Engineer: The target is a metal-sensitive transcriptional regulator: MAPEQEQQGSETMAGKHGYSDDKQKHLNRLRRIEGQIRGLQRMVEDDQYCIDVLTQTSAVNKALRSFALSMLDEHLKHCVAHAVANGGDEADEKVREASDAIARLVRS

The starting binder is a nanobody: EVQLVESGGGLVQPGRSLTLSCAASGFTLDDAYMGWYRQAPGKQRELVAAIRFKLSAYADSVKGRFTISRDNAKNSIYLQMNSLRPEDTALYYCAAYDMSTGEDYWGQGTQVTVSS

A model of the two together, with the target as the first chain:
């Protein structure tokens, strides 16, 4: 991986807006998943045993699920904070939407 | 090491209630998505209810009848099942997705049988 990839990329001060650190974490996870997919491509090119290919496919699916749940977790934290700030009732539709999203992701 | 231990299952008549409990060890509930799943014989496992922070979600078939809750002091979640129907008969599993480690954990299940 990026052995010294230190964070340079970016220095932006967008950190005051609260988005750039989270964004970079998400991008790093996606790069890792991209590497897993490239590995899967090589396994197919090399005619690897299909059970080994399916095992790696399961690992990629698990990584994608973890990424999706992380994104949802960020959203849920904002939904809870928003509902509390607004008196805890008029954000009902957003809270219900978040709960439905939980159900969809956990079901898979 | 992580363990999830379910309890509270049993045989009950239609219309009655049961409370399932799941005691977790090896991780903190605040770090996890927690949920109850069930599997009837010959069927696929399905989500019944999930909880994260103060938010909960339910399968359509149990909305209004089942309530998931958690107790951080006991590191446990519960499923209150009211107005039970024969189609709720299943092996009920507690499950956790630990956000800090990325690992899924499952209990061994507790049987709920609703029969007249």
């Amino acid at each position: 991986m990026a052995p010294e990839q230190e964070q340079q990329g970016s220095e932006t001060m967008a950190g005051k807006h609260g988005y750039s650190d989270d964004k970079q974490k998400h991008l790093n996870r996606l790069r890792r998943i991209e590497g897993q997919i490239r590995g899967l491509q090589r396994m197919v090119e090399d005619d690897q045993y299909c059970i080994d290919v399916l095992t790696q496919t399961s690992a990629v699916n698990k990584a994608l699920r973890s990424f999706a749940l992380s994104m949802l977790d960020e959203h849920l934290k904002h939904c809870v904070a928003h509902a509390v700030a607004n008196g805890g009732d008029e954000a009902d539709e957003k809270v219900r939407e978040a709960s439905d999203a939980i159900a969809r992701l956990v079901r898979s | 090491e992580v363990q999830l231990v379910e309890s509270g299952g049993g045989l009950v008549q239609p219309g009655r209630s049961l409370t399932l409990s799941c005691a977790a060890s090896g991780f903190t509930l605040d770090d996890a998505y927690m949920g109850w799943y069930r599997q009837a014989p010959g069927k696929q496992r399905e989500l019944v209810a999930a909880i994260r922070f103060k938010l909960s979600a339910y399968a359509d078939s149990v909305k209004g009848r089942f309530t998931i809750s958690r107790d951080n002091a006991k590191n446990s979640i519960y499923l209150q099942m009211n107005s039970l129907r024969p189609e709720d008969t299943a092996l009920y599993y507690c499950a956790a997705y630990d956000m800090s480690t990325g690992e899924d954990y499952w209990g061994q299940g507790t049987q709920v049988t609703v029969s007249s």

Where do they meet?

Analyst: On the target's helices, where Leu69, Leu72, Leu76, Val80, Ile102 and Val106 form a hydrophobic surface, with charged Lys62, Arg65 and Asp73 alongside. Every structure and outcome here is computed, and none comes from an assay. Numbering runs sequentially along each chain, without an antibody scheme. Each round modifies the incumbent, the best binder so far.

Engineer: What does Ala50 to Ile do in the binder's CDR2? The alanine only grazes target Ile102 and Val106.

Analyst: It is predicted to be harmless, but brings no gain, so the starting design stays. Isoleucine rests against both residues, while binder Tyr97 loses target Leu69. The two effects may cancel.

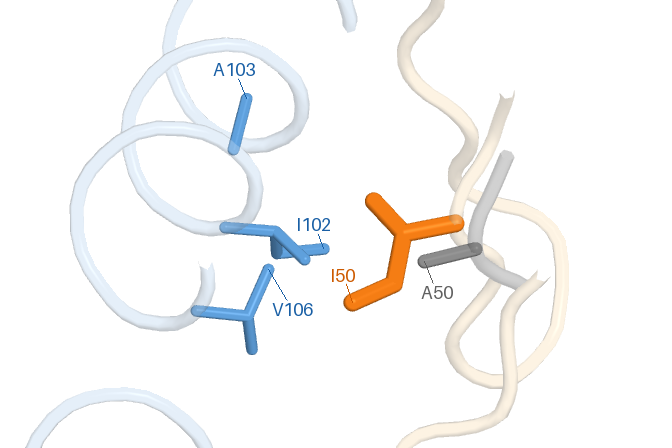
Ala50 to Ile, with the old side chain gray, the new one orange, and target Ile102, Ala103 and Val106 blue. These views use one predicted model apiece and draw its polar contacts as dashes; only those that persist from model to model count as bonds in the text.

Engineer: How about Leu55 to Ile in CDR2 with Glu103 to Asp in CDR3? The leucine touches target Leu76, Val80 and Val95, and the glutamate forms a salt bridge with target Lys62.

Analyst: The pair is predicted to bind better and becomes the incumbent. Ile55 trades target Val95 for Ala98, Ser99 and Ile102, while Asp103 keeps the bridge. Isoleucine's branching may suit this surface, but neither substitution can be credited alone.

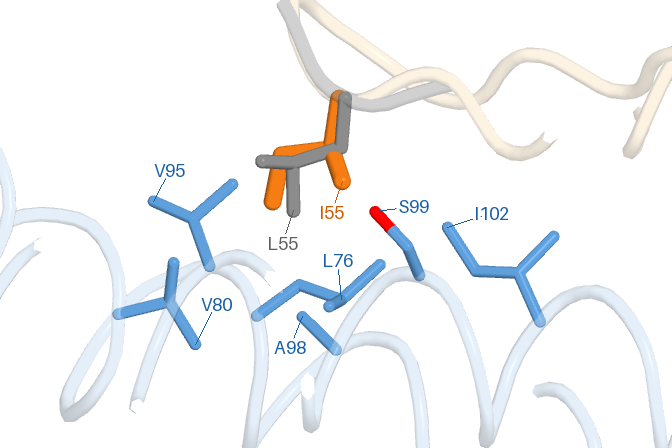
Leu55 to Ile among target Leu76, Val80, Val95, Ala98, Ser99 and Ile102.

Engineer: In CDR3, Met99 lies against target Leu69 and Asp73, and its backbone hydrogen-bonds to Ser66. What about Met99 to Asn?

Analyst: By the model, binding is about as likely as before, and methionine stays. Asparagine keeps the Ser66 and Leu69 contacts and hydrogen-bonds to target Asp73 and the Ser70 backbone. Those bonds may just repay the cost of taking an amide out of water.

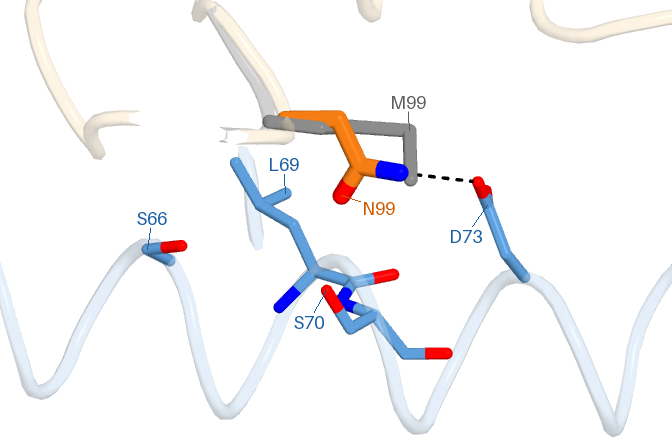
Met99 to Asn beside target Ser66, Leu69, Ser70 and Asp73.

Engineer: And Tyr97 to Leu, also in CDR3? The tyrosine contacts target Arg65 and Val106, with a hydrogen bond to the Val106 backbone.

Analyst: This outperforms the incumbent in silico and is carried forward. Leucine gives up the hydrogen bond, keeps both neighbours and adds target Leu69. In this setting, hydrophobic fit seems to outweigh the bond.

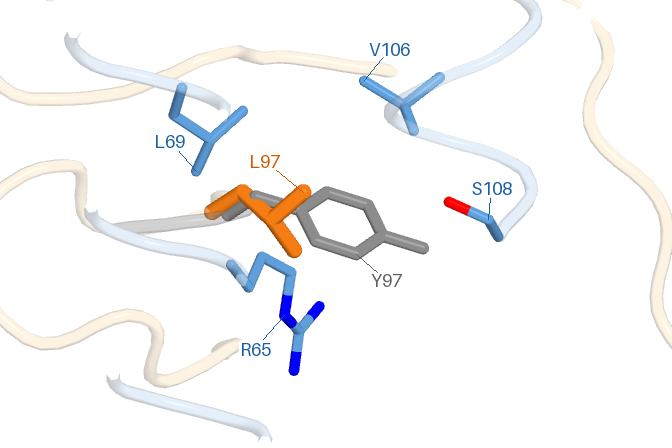
Tyr97 to Leu near target Arg65, Leu69 and Val106.

Engineer: Binder Ser100 hydrogen-bonds through its backbone to target Ser66. How does Ser100 to Asp fare?

Analyst: It is predicted to bind far worse, so serine remains. The backbone bond survives, and the contacts don't explain the drop. A carboxylate here might be poorly solvated or alter the loop's preferred shape.

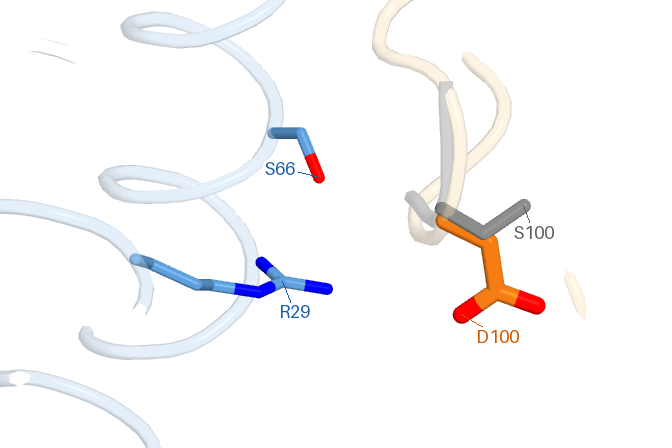
Ser100 to Asp with target Arg29 and Ser66.

Engineer: What follows from Ile55 to Asn? The isoleucine spans target Leu76, Val80, Ala98, Ser99 and Ile102.

Analyst: The variant underperforms by a wide margin in silico and is dropped. Asparagine retains only Leu76, and binder Phe53 loses target Asp73 and Lys77. A polar amide is probably a poor cover for this largely nonpolar patch.

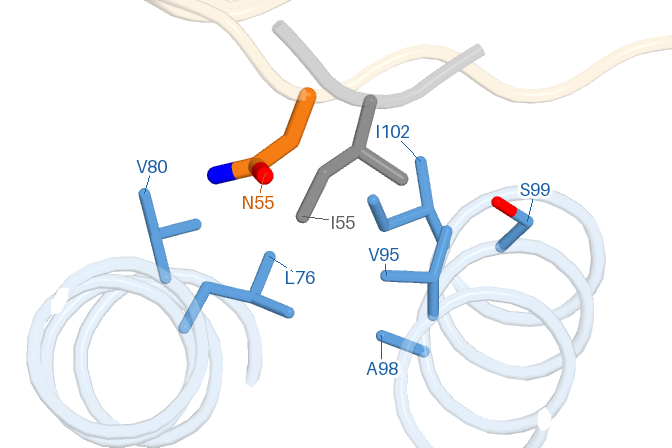
Ile55 to Asn among target Leu76, Val80, Ala98, Ser99 and Ile102.

Engineer: Take Tyr33 to Trp in CDR1 with Ser56 to Ile in CDR2. Tyr33 touches target Leu69, Leu72, Leu76, Ile102 and Val106, and hydrogen-bonds to Asp73's side chain and backbone. Ser56's backbone bonds to target Ser99.

Analyst: Together they make binding far less likely, by the model, and neither is kept. No reliable bound arrangement emerges, so there are no new contacts to read. Tryptophan may be too bulky, but either substitution could be responsible.

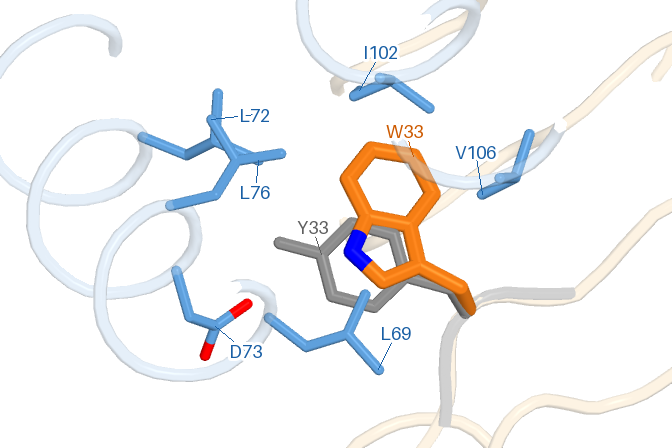
Tyr33 to Trp, overlaid on the earlier design's pose, with target Leu69, Leu72, Asp73, Leu76, Ile102 and Val106.

Engineer: What about Arg52 to Met with Tyr58 to Trp, both in CDR2? Arg52 makes a salt bridge with target Asp73 and leans on Leu76, while Tyr58 has no consistent target contact.

Analyst: This pair is predicted to be very harmful, and the incumbent stands. The binder cannot be placed with confidence. Losing the salt bridge is a plausible cause, though this round can't separate it from the added tryptophan.

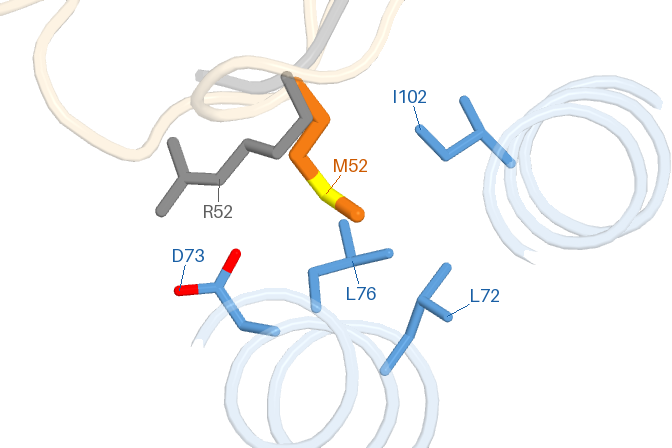
Arg52 to Met, overlaid on the earlier design's pose, near target Leu72, Asp73, Leu76 and Ile102.

Engineer: Suppose the only substitution is Tyr33 to Ile, replacing the ring that sits among the target's hydrophobic residues and bonds to its Asp73.

Analyst: Predicted binding is far worse, so tyrosine stays. Isoleucine reaches only target Val106. Binder Leu97 also loses Val106, and binder Met99 loses its bond to target Ser66. Hydrophobicity alone seems insufficient without the ring's reach.

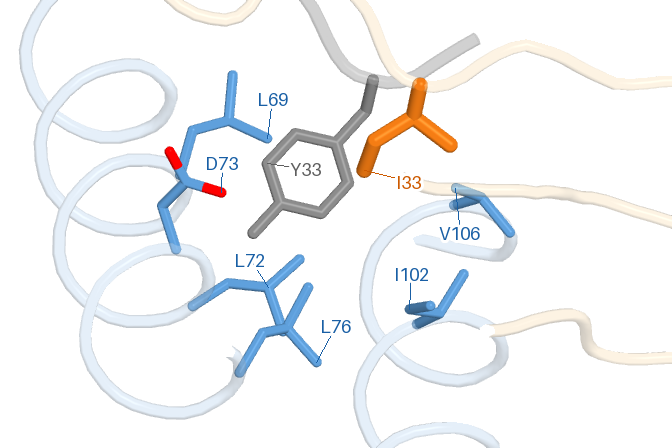
Tyr33 to Ile facing target Leu69, Leu72, Asp73, Leu76, Ile102 and Val106.

Engineer: And Tyr33 to Phe, starting from those same contacts?

Analyst: It underperforms in silico, less severely than isoleucine, and is set aside. Phenylalanine keeps the hydrophobic contacts and touches target Asp73, but makes no hydrogen bonds to it. That suggests both the ring and the hydroxyl contribute.

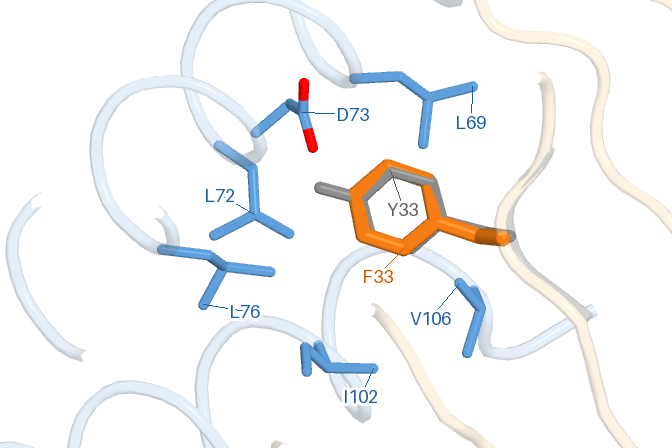
Tyr33 to Phe facing target Leu69, Leu72, Asp73, Leu76, Ile102 and Val106.

Engineer: Gly102 in CDR3 has a backbone hydrogen bond to target Arg65. What does Gly102 to Arg do?

Analyst: The variant is far less likely to bind, by the model, and glycine remains. With no dependable pose, the cause is uncertain. A long, positive side chain could crowd the loop or be repelled by target Lys62 and Arg65.

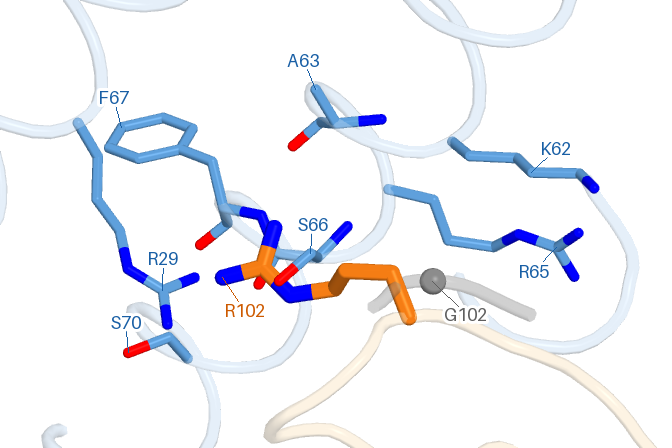
Gly102 to Arg, overlaid on the earlier design's pose, near target Arg29, Lys62, Arg65 and Ser66.

Engineer: How about Leu97 to Asp? The leucine contacts target Arg65, Leu69 and Val106.

Analyst: That is predicted to be harmful, so leucine is retained. Aspartate forms a salt bridge with Arg65 and keeps Leu69, but loses Val106. Binder Met99 gains target Ser70, while binder Gly102 and Asp104 lose their bonds to Arg65. The new bridge appears to displace existing interactions while sacrificing hydrophobic contact.

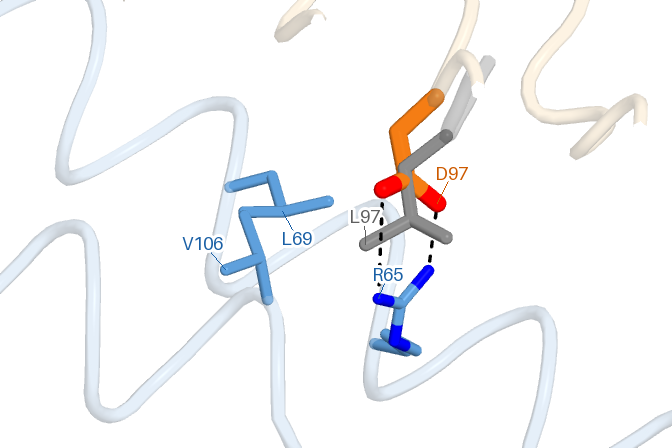
Leu97 to Asp beside target Arg65, Leu69 and Val106.

Engineer: What happens with Arg52 to Leu alone, given the arginine's bridge to target Asp73 and contact with Leu76?

Analyst: It underperforms heavily in silico and is not kept. No trustworthy complex is predicted. Both variants lacking this arginine fare badly, which suggests that a nonpolar side chain cannot replace its charge pairing with Asp73.

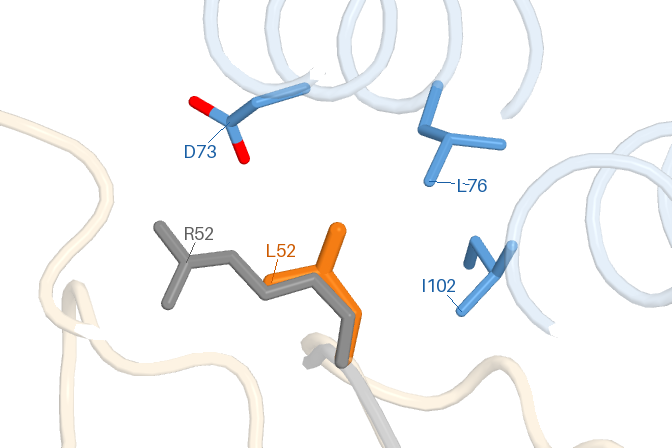
Arg52 to Leu with target Asp73, Leu76 and Ile102.

Engineer: Its CDR2 neighbour Phe53 rests against target Asp73 and Lys77. What about Phe53 to Ser?

Analyst: This is predicted to be helpful and becomes the incumbent. Serine only brushes Asp73, and binder Met99 gains target Ser70. Binder Tyr33 loses target Leu76 and its bond to the Asp73 side chain, and binder Gly102 loses its bond to target Arg65. These contacts don't readily explain the gain, though a small polar residue may suit charged surroundings better than a phenyl ring.

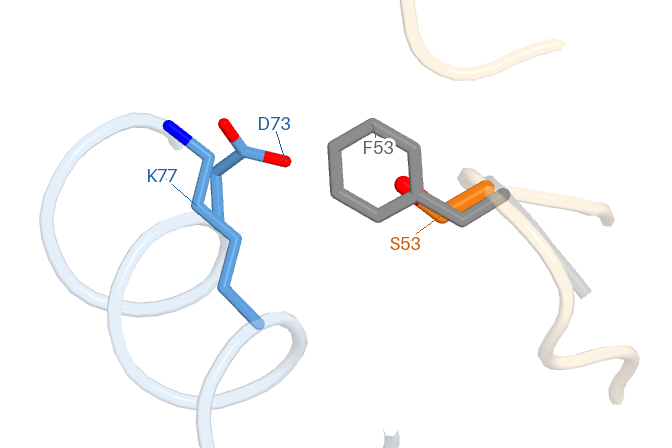
Phe53 to Ser next to target Asp73 and Lys77.

Engineer: On that background, consider Tyr33 to Ile with Gly102 to Ala. Tyr33 now bonds to the backbone of target Leu69 and Asp73 and touches Leu69, Leu72, Ile102 and Val106. Gly102 just skims target Lys62, Arg65 and Ser66.

Analyst: The combination is predicted to bind worse and is dropped. Ile33 again reaches only Val106, Ala102 meets Arg65, and binder Met99 loses target Ser66 and Ser70. The missing ring is the likely cost. The drop is milder than with Ile33 alone, but the incumbent has changed, so alanine can't be credited.

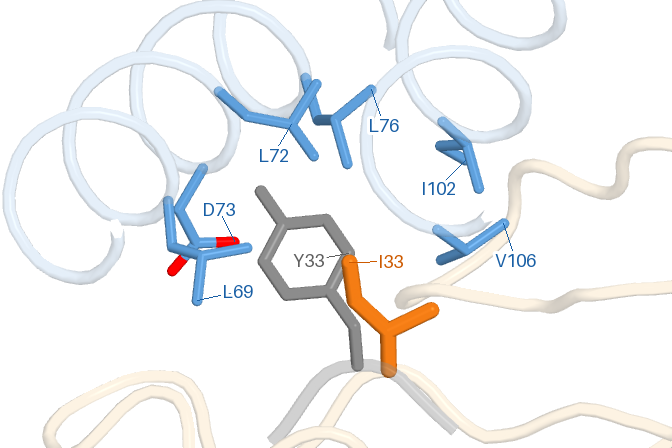
Tyr33 to Ile among target Leu69, Leu72, Asp73, Leu76, Ile102 and Val106.

Engineer: And Met99 to Trp with Gly102 to Asp? Met99 touches target Leu69, Ser70 and Asp73 and bonds to Ser66, while Gly102 has only those glancing contacts.

Analyst: By the model, this pair is less likely to bind, leaving the incumbent in place. Trp99 lies against all those Met99 partners, but its backbone bond moves to target Arg29. Asp102 hydrogen-bonds to Ser66, while binder Ser100 loses that partner and binder Asp103 loses its bridge to target Lys62. The rearranged polar network may be the cost, with neither substitution isolated.

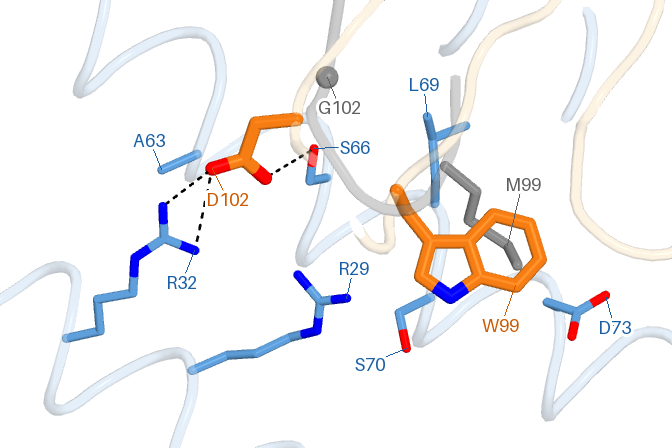
Met99 to Trp and Gly102 to Asp near target Arg29, Ser66, Leu69, Ser70 and Asp73.

Engineer: Ala57 in CDR2 sits against target Ser99, Ile102 and Ala103. How does Ala57 to Val compare?

Analyst: It underperforms in silico, so alanine stays. Valine touches the same residues, and binder Gly102 regains its bond to target Arg65, but binder Ile55 loses target Ala98. The extra bulk may nudge CDR2 away from the helix.

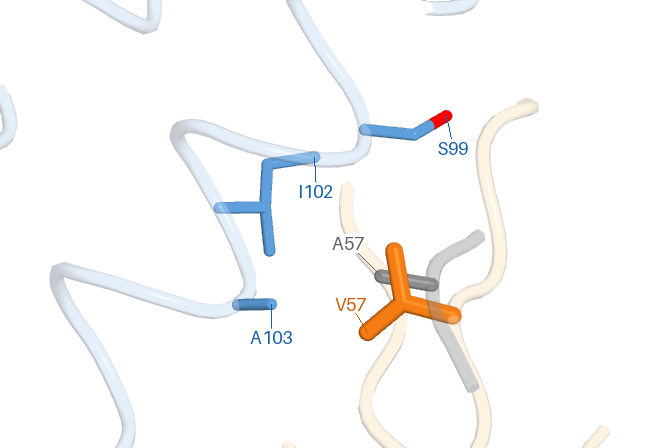
Ala57 to Val against target Ser99, Ile102 and Ala103.

Engineer: What does Leu97 to Tyr do now? Leucine still contacts target Arg65, Leu69 and Val106.

Analyst: The reversal is predicted to be harmless, with no advantage, and leucine remains. Tyrosine exchanges Leu69 for a hydrogen bond to the Val106 backbone. Binder Gly102 regains its Arg65 bond, and binder Ala57 loses target Ile102. Leucine's earlier edge seems to depend on context, since the binder now carries Ser53.

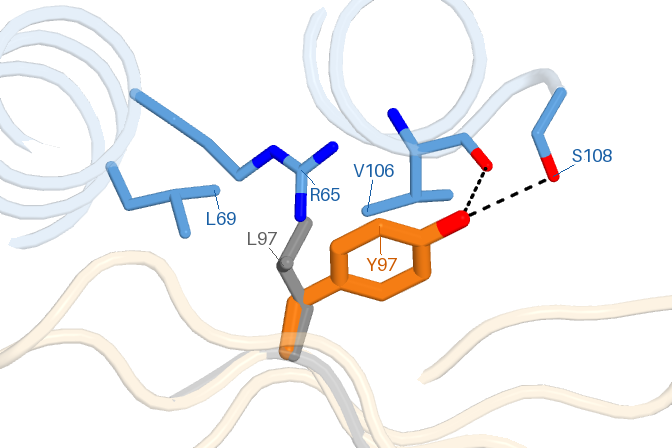
Leu97 to Tyr near target Arg65, Leu69 and Val106.

Engineer: And Ala50 to Ile on this incumbent, where alanine scarcely reaches target Ile102 and Val106?

Analyst: Here it is predicted to bind worse and is not adopted. Isoleucine contacts both residues, but binder Tyr33 loses Val106 and binder Leu97 loses target Arg65 and Leu69. Both times, filling this space costs contacts elsewhere, which suggests crowding.

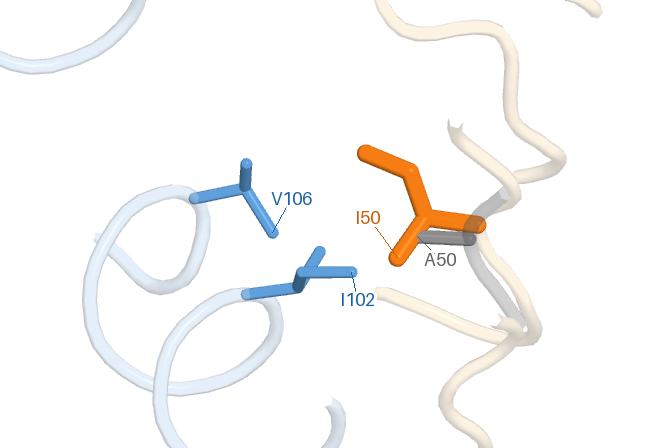
Ala50 to Ile beside target Ile102 and Val106.

Engineer: Which design comes out best overall?

Analyst: The one carrying Phe53 to Ser, Leu55 to Ile, Tyr97 to Leu and Glu103 to Asp: EVQLVESGGGLVQPGRSLTLSCAASGFTLDDAYMGWYRQAPGKQRELVAAIRSKISAYADSVKGRFTISRDNAKNSIYLQMNSLRPEDTALYYCAALDMSTGDDYWGQGTQVTVSS

It is predicted to bind far better than the start, with moderate confidence in the modelled interface.

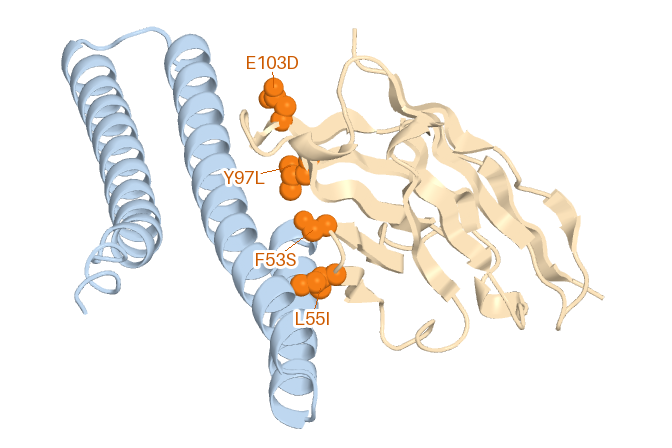
The whole final complex, with the target pale blue, the binder pale orange and the side chains that differ from the start as orange spheres.

Engineer: So what does this target want from a binder?

Analyst: The predictions favor hydrophobic cover for its helices, with polar partners at specific places. At binder position 33 they favor tyrosine, whose ring covers the nonpolar surface and whose hydroxyl can bond to the target backbone. They also favor Arg52 opposite target Asp73, a hydrophobic residue such as isoleucine at 55, serine over phenylalanine at 53, and leucine or, depending on context, tyrosine at 97.

In CDR3, position 99 accepts methionine or asparagine, the backbone at 99 and 100 bonds to target Ser66, and either acidic residue at 103 pairs with target Lys62. Framework Tyr37 and Leu47 add contacts around target Val106, though neither is varied.

The predictions argue against extra bulk at binder positions 50 and 57, asparagine at 55, aspartate at 97 or 100, and arginine at 102, where glycine remains the safest choice. They favor preserving the existing network over adding a contact that displaces its neighbours.